The target was a DUF1540 domain-containing protein.

Target sequence: MTKLDCNVTSCLHNSDNYCCKSAIIVEGSQAKDSYDTCCGSFDENKDGSFRNLFKTPESRLEVDCEAVNCVYNEDRHCSAEHIGIAGDGASTAEHTECSTFKTR

Starting minibinder sequence: GPPGKLSGKRRAIRAANEQKIEEFVALQKQLEDLYEYFKAAGSPMYETAFRMGRQLFKLFHNDNYDEAISLAKKYLKFLKAQ

Modelled complex:
């Protein structure tokens, strides 16, 4: 499991910069840098109405990852201890990225 | 961002679930309102509403939309009768 910090407050799964999902997928099989990746689990919190009032925040989750050029990618699973997902104000998954991506 | 970050399969899954997500969000807002109502009234039902919300939260955030919607409707019917 990996610790996640996520600044994508426009995602309905975001709560206090944690993710409420138990697993996410990072996309970008052709990625050569962070910009080429994204969180494929992003869902827009349209007009900000979803509050996650009943949350049980997860500090660790499973991170599947298609960015095979990342040094932390082990068989399409993230082996990093900590990752960041960035994209404050994102309205689509493609506006997000894995800020921890590091090419081999 | 550049084309191809999000796979076509992932995009299709998100599109297929959009209506279910919107339906659940509307139901959860009703449950949140009932929770706040019971809490402000000092009713012990606020604890029941919170526990029900926790169950729905887990289902929803793990993509169990149909079950989350079905259960939310049952919970709202129960809570509205209190």
């Amino acid at each position: 499991m990996t610790k996640l910090d996520c600044n994508v407050t426009s995602c309905l799964h975001n709560s206090d910069n944690y993710c409420c999902k138990s697993a996410i997928i990072v996309e970008g099989s052709q990625a050569k840098d962070s910009y080429d990746t994204c969180c494929g689990s992003f869902d827009e919190n349209k007009d900000g109405s979803f509050r996650n009032l009943f949350k049980t925040p997860e500090s660790r989750l499973e991170v599947d990852c298609e960015a095979v050029n990342c040094v932390y990618n082990e068989d399409r699973h993230c082996s990093a201890e900590h990752i960041g997902i960035a994209g404050d104000g994102a309205s689509t998954a493609e506006h997000t990225e894995c800020s921890t991506f590091k090419t081999r | 961002g550049p084309p191809g970050k999000l796979s076509g399969k992932r995009r299709a899954i998100r599109a297929a679930n959009e209506q279910k997500i919107e339906e659940f969000v509307a139901l959860q807002k009703q449950l949140e309102d009932l929770y706040e109502y019971f809490k402000a009234a000092g009713s012990p039902m606020y604890e029941t509403a919170f526990r029900m919300g926790r169950q729905l939260f887990k289902l929803f955030h793990n993509d169990n939309y149909d079950e989350a919607i079905s259960l939310a409707k049952k919970y709202l019917k129960f809570l509205k009768a209190q």

All structures and binding effects described here were computed rather than measured, and would need confirmation by experiment.

In the first trial, the binder carrying Arg14Phe and Leu31Asn, both in helix 1, was predicted to bind less well than the starting design. Phe14 rested against target Asp43 but lacked arginine's salt bridge to it and hydrogen bond to the target Phe42 backbone. Polar Asn31 gave up leucine's contact with target Phe54. Either loss may have mattered, and the starting design remained the template, the best design so far.

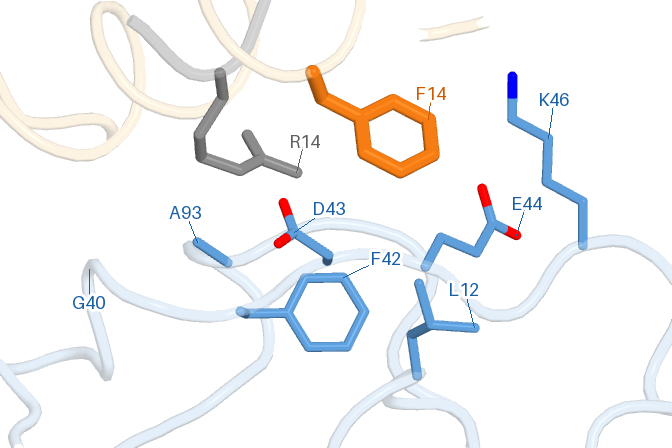
Arg14Phe, with the old side chain in gray, the new one in orange, and target residues including Phe42 and Asp43 in blue. Each close-up shows one of several predicted models, with close polar atoms joined by dashes; the text goes by what most predictions agree on, which may be fewer bonds.

Glu32Asp in helix 1 and His61Tyr in helix 2 sharply lowered predicted affinity. Glu32 had paired with target Arg51, while His61 had hydrogen-bonded to target His13 and Asn52. A shorter acid or a larger ring might have fitted poorly, but the variant could not be placed reliably on the target, leaving the cause uncertain.

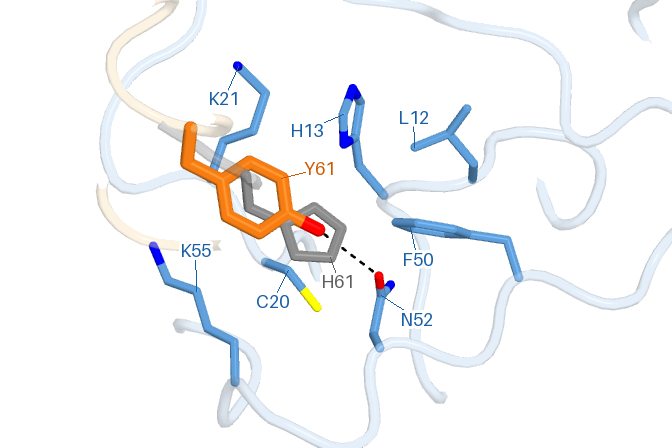
His61Tyr, with target His13, Cys20, Phe50 and Asn52.

With Gly1Tyr in the N-terminal loop and Arg10Lys in helix 1, predicted binding went down. Tyr1 gained a hydrogen bond to target His95. Lys10, although still positive, lost arginine's salt bridge to target Glu27 and its contact with target Ile25, so conserving the charge did not conserve the interactions.

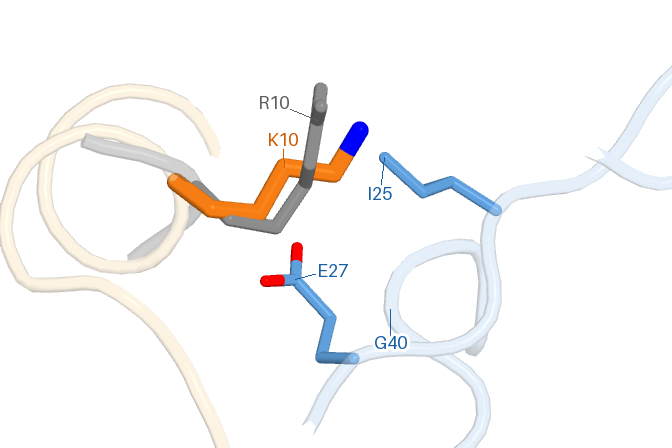
Arg10Lys, with target Ile25, Glu27 and Gly40.

The binder carrying Lys5Phe, Ser7His and Arg14Leu underperformed the template in modelled binding. In the binder's loop, Lys5 had hydrogen-bonded to the target backbone at Tyr35, Thr37, Glu94 and Thr96, and the Ser7 backbone to target Glu27. Neither replacement held a lasting contact, and Leu14 only grazed target Asp43. New backbone bonds from binder Gly1 apparently did not compensate.

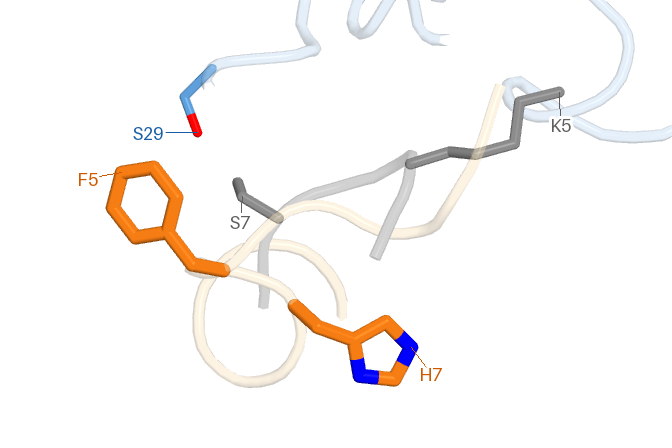
Lys5Phe and Ser7His, with target Ser29 and the old binder laid onto the new pose.

Arg10Ile, Ile21Met and Arg54Ile left predicted affinity about unchanged. In helix 1, Ile10 lost the salt bridge to target Glu27, while Met21 reached target Asp43. In helix 2, Ile54 lay against target Phe54 and Thr56 without arginine's hydrogen bonds to the target backbone. The lost polar contacts were perhaps dispensable or offset by new packing. The template was retained.

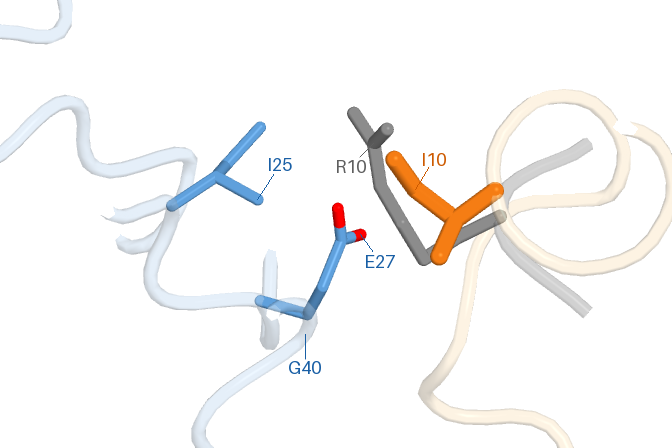
Arg10Ile, with target Ile25, Glu27 and Gly40.

With Arg10Met and His61Phe, predicted binding went up. Met10 lay along target Ile25, Glu27 and Gly40 without a salt bridge. Phe61 gave up histidine's hydrogen bonds, kept contact with target His13, Cys20 and Phe50, and added target Lys55. Both sites plausibly suited nonpolar packing, although the trial did not separate the edits. Both entered the template.

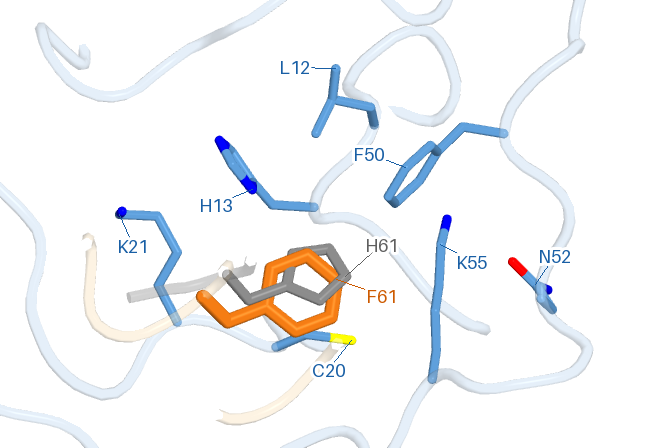
His61Phe, with target His13, Cys20, Phe50 and Lys55.

The binder carrying Pro2Arg, Lys5His and Phe61Ile fell far below the new template in predicted binding. Arg2 formed a salt bridge with target Asp36, but His5 bonded only to that residue's backbone in place of lysine's network. Ile61 touched target Lys21 and lost the contacts of the phenyl ring, suggesting that a smaller, branched hydrophobe could not fill the same site.

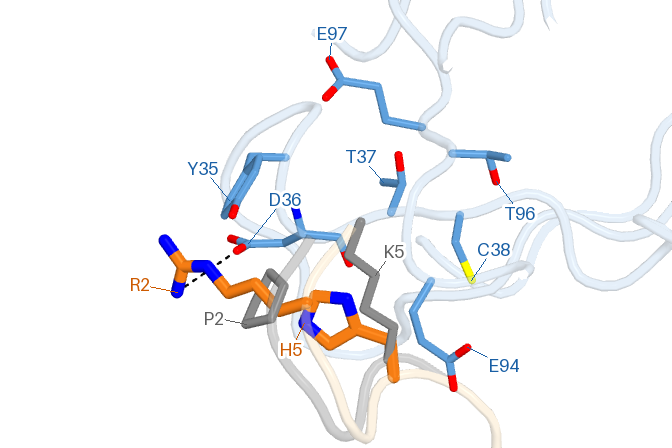
Lys5His and Pro2Arg, with target Tyr35, Asp36, Cys38 and Glu94.

Lys5Tyr and Asp63Asn greatly lowered computed affinity. Tyr5 lay against target Gly28, Gln30 and Asp36 without the backbone hydrogen bonds, which a lysine ammonium group can donate in several directions at once. In the loop after helix 2, neutral Asn63 reduced the salt bridge with target Lys21 to a hydrogen bond. Either change could have contributed.

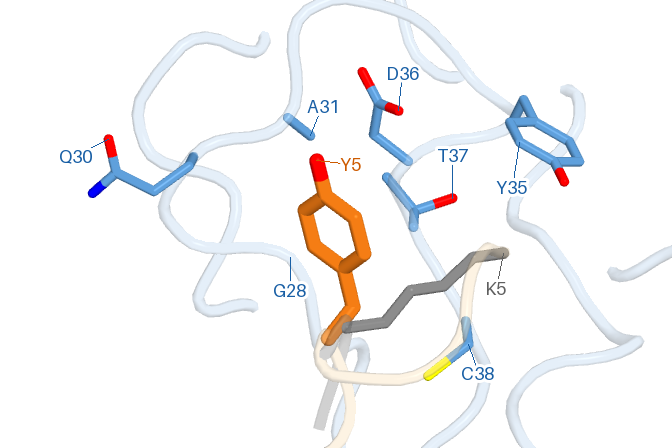
Lys5Tyr, with target Gly28, Gln30 and Asp36.

With Glu22Arg and Glu32Ser in helix 1, predicted binding stayed about level. Arg22 put a positive charge near target Lys46, which the glutamate had scarcely reached in this template. Ser32 replaced the salt bridge to target Arg51 with a hydrogen bond. Neither acid appeared essential, but the edits were not carried forward.

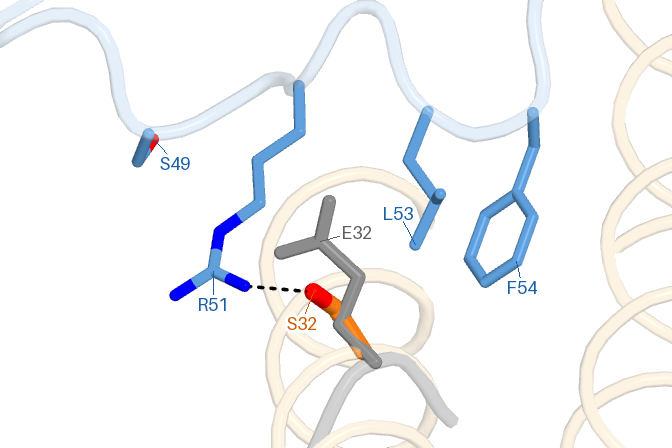
Glu32Ser, with target Arg51, Leu53 and Phe54.

The binder carrying Phe50Leu, Phe57Tyr and Phe61His, all in helix 2, underperformed the template in predicted binding. The smaller Leu50 still met target Phe54 but lost target Leu53. Tyr57 hydrogen-bonded to the target backbone at Asn52 and Leu53, and His61 regained its bond to target His13. These polar gains seemingly did not make up for removing the phenylalanines.

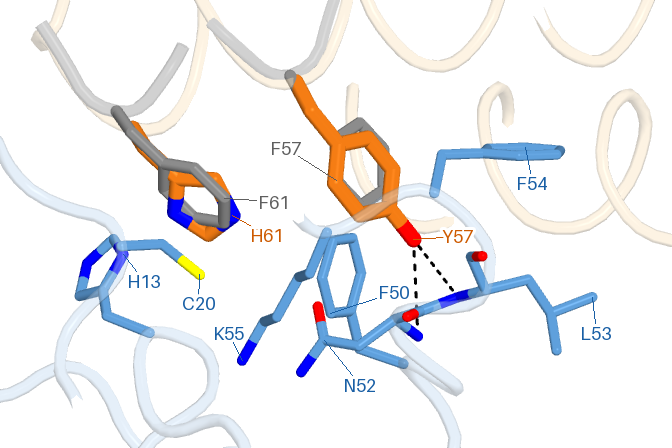
Phe61His and Phe57Tyr, with target His13, Phe50, Asn52 and Leu53.

Phe60Arg and Asp63Tyr lowered predicted affinity by a wide margin. Phe60, in helix 2, had nestled against target Leu12 and Phe50, a hydrophobic surface probably ill suited to arginine. Tyr63 lacked the charge that had paired with target Lys21. No dependable bound arrangement emerged, so the new contacts were unknown.

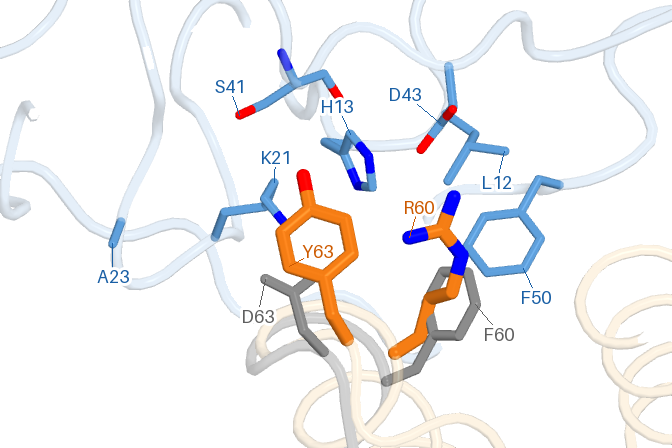
Phe60Arg and Asp63Tyr, with the variant laid onto the earlier design's pose beside target Leu12, Lys21 and Phe50.

With Gln28Ser in helix 1 and Phe57Tyr in helix 2, predicted binding rose. Ser28 stayed against target Phe50 but lost glutamine's hydrogen bond to the target Ser49 backbone. Tyr57 touched target Phe50, Phe54 and Lys55, as phenylalanine had. Although binder Val25 gained contact with target Leu12, the contacts did not clearly explain the improvement. Both edits joined the template.

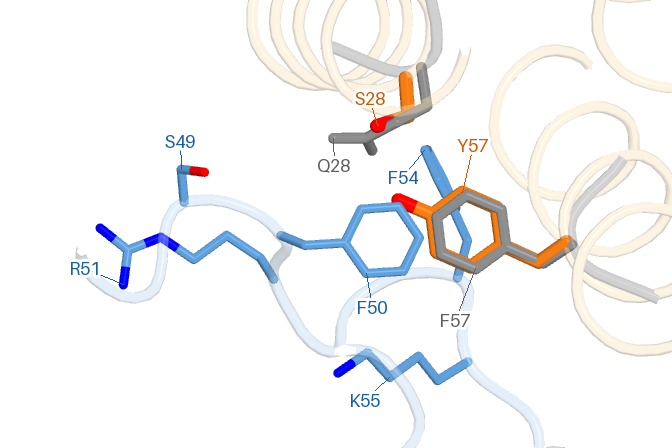
Phe57Tyr and Gln28Ser, with target Ser49, Phe50, Phe54 and Lys55.

The binder carrying Phe24Met and Ser28Gln in helix 1 was predicted to bind far less well than the template. Met24 lost the contact that phenylalanine had made with target Phe50, whereas Gln28, like serine, touched that ring. Lost aromatic packing was a plausible cause, but the reversal at position 28 may also have contributed.

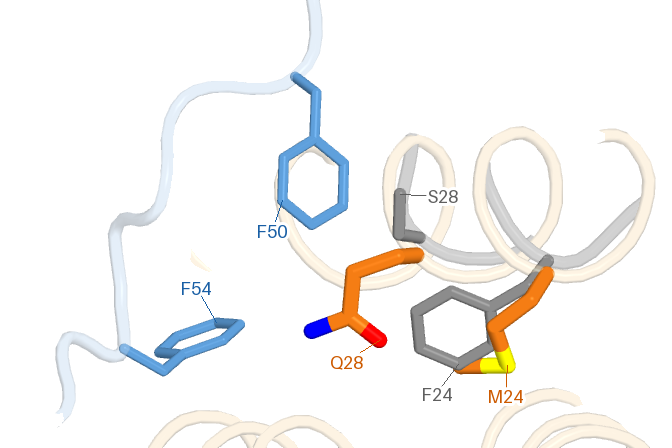
Ser28Gln and Phe24Met, with target Phe50 and Phe54.

Ser7Phe and Phe24Tyr sharply reduced modelled affinity. Phe7 lost serine's hydrogen bonds to target Glu27 and only brushed target Glu94, while nearby binder Lys5 lost packing against target Asp36 and Thr37. Tyr24 still met target Phe50. This pointed to a disturbed N-terminal loop, without excluding a cost from the added hydroxyl.

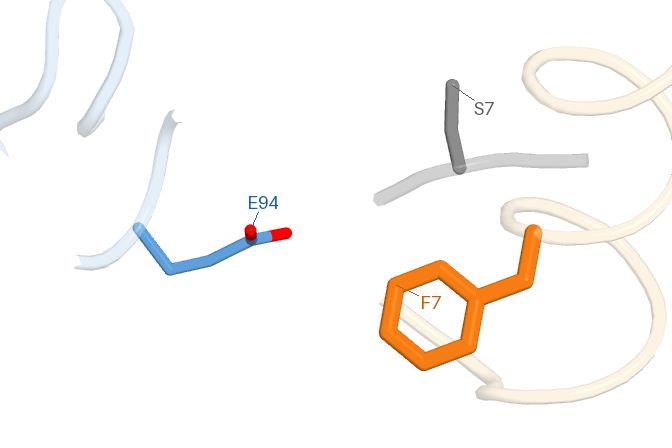
Ser7Phe, with target Glu94 and the old binder laid onto the new pose.

With Glu47Arg and Phe61His in helix 2, predicted binding fell. Position 47 had no persistent target contact before or after. His61 hydrogen-bonded to target His13 and Asn52 but lost contact with target Lys55, and binder Phe24 parted from target Phe50. As in earlier trials, position 61 seemed to favor a nonpolar aromatic ring, though an indirect effect of Arg47 remained possible.

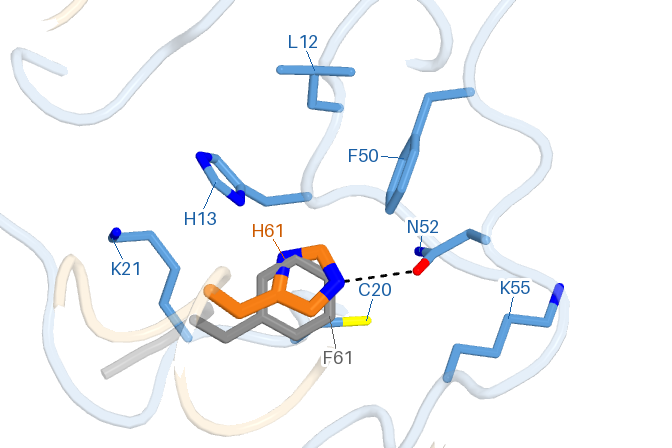
Phe61His, with target His13, Phe50, Asn52 and Lys55.

Arg14Lys, Thr48Val and Ala72Ile raised predicted affinity. Lys14 kept the hydrogen bonds to the target backbone at Gly40 and Phe42 and added a salt bridge to target Asp43, which arginine lacked in this template. Binder Glu18 also paired with target Lys46. Val48 in helix 2 and Ile72 in helix 3 made no lasting target contact, but might have improved the binder's own packing. All three edits entered the template, their separate contributions unresolved.

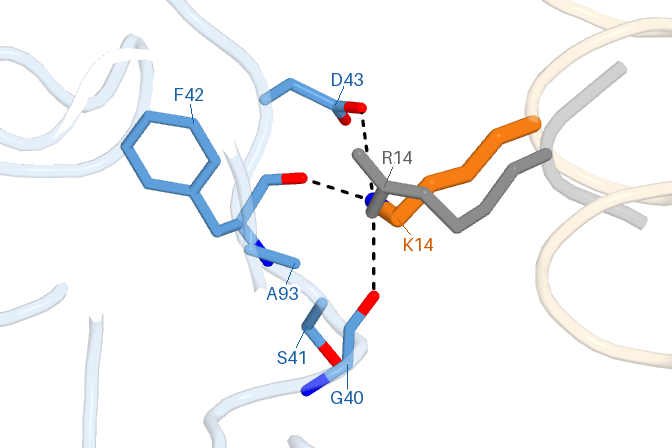
Arg14Lys, with target Gly40, Phe42 and Asp43.

The binder carrying Lys14His and Glu32Arg roughly matched the template in predicted binding. His14 hydrogen-bonded to target Asp43 and the target Gly40 backbone, suggesting that a polar partner could serve there without a salt bridge. Arg32 remained against target Arg51 and Leu53 despite bringing like charges together. Neither edit was kept.

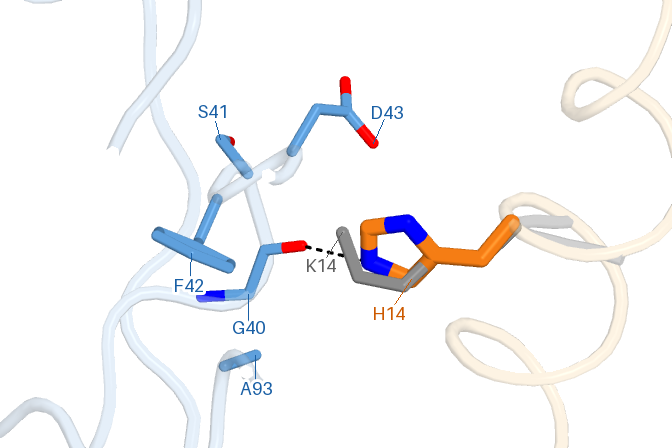
Lys14His, with target Gly40, Phe42 and Asp43.

The best design overall carried Arg10Met, Arg14Lys, Gln28Ser, Thr48Val, Phe57Tyr, His61Phe and Ala72Ile. It was predicted to bind far better than the starting design, and its interface was modelled with confidence.

Final sequence: GPPGKLSGKMRAIKAANEQKIEEFVALSKQLEDLYEYFKAAGSPMYEVAFRMGRQLYKLFFNDNYDEAISLIKKYLKFLKAQ

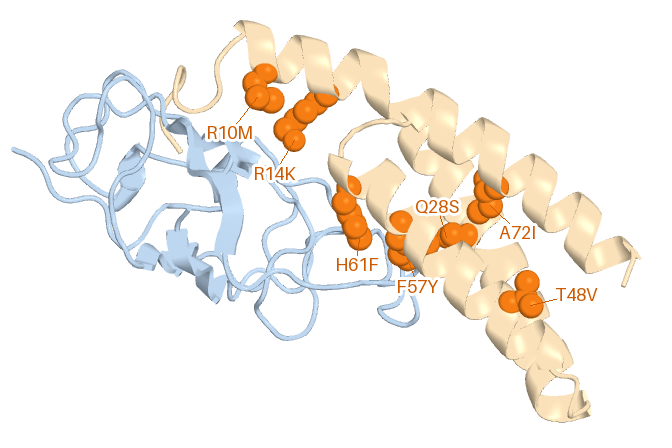
The whole final complex, with the target in pale blue, the binder in pale orange, and side chains that differ from the start as orange spheres.

Because every trial combined edits, the preferences of single positions remained inferences. The predictions favored a hydrophobic, largely aromatic binder face. Binder Phe24, Tyr57, Phe60 and Phe61 gathered around target Phe50, with the ring at 61 also reaching target His13, Cys20 and Lys55. Binder Leu31, Tyr35 and Phe50 covered the patch formed by target Leu53 and Phe54.

They also favored specific polar anchors on the binder: Lys5 to bond with exposed target backbone, a small Ser7 beside target Glu27, a hydrogen-bond donor such as lysine at 14 facing target Gly40 and Asp43, and Asp63 opposite target Lys21. Methionine suited binder position 10, while positions 22 and 32 tolerated even charge reversal. The edits to avoid, judging by weaker predicted binding, were rings at binder positions 5 or 7, nonpolar side chains at 14, loss of the acid at 63, and replacement of phenylalanine at 24, 60 or 61.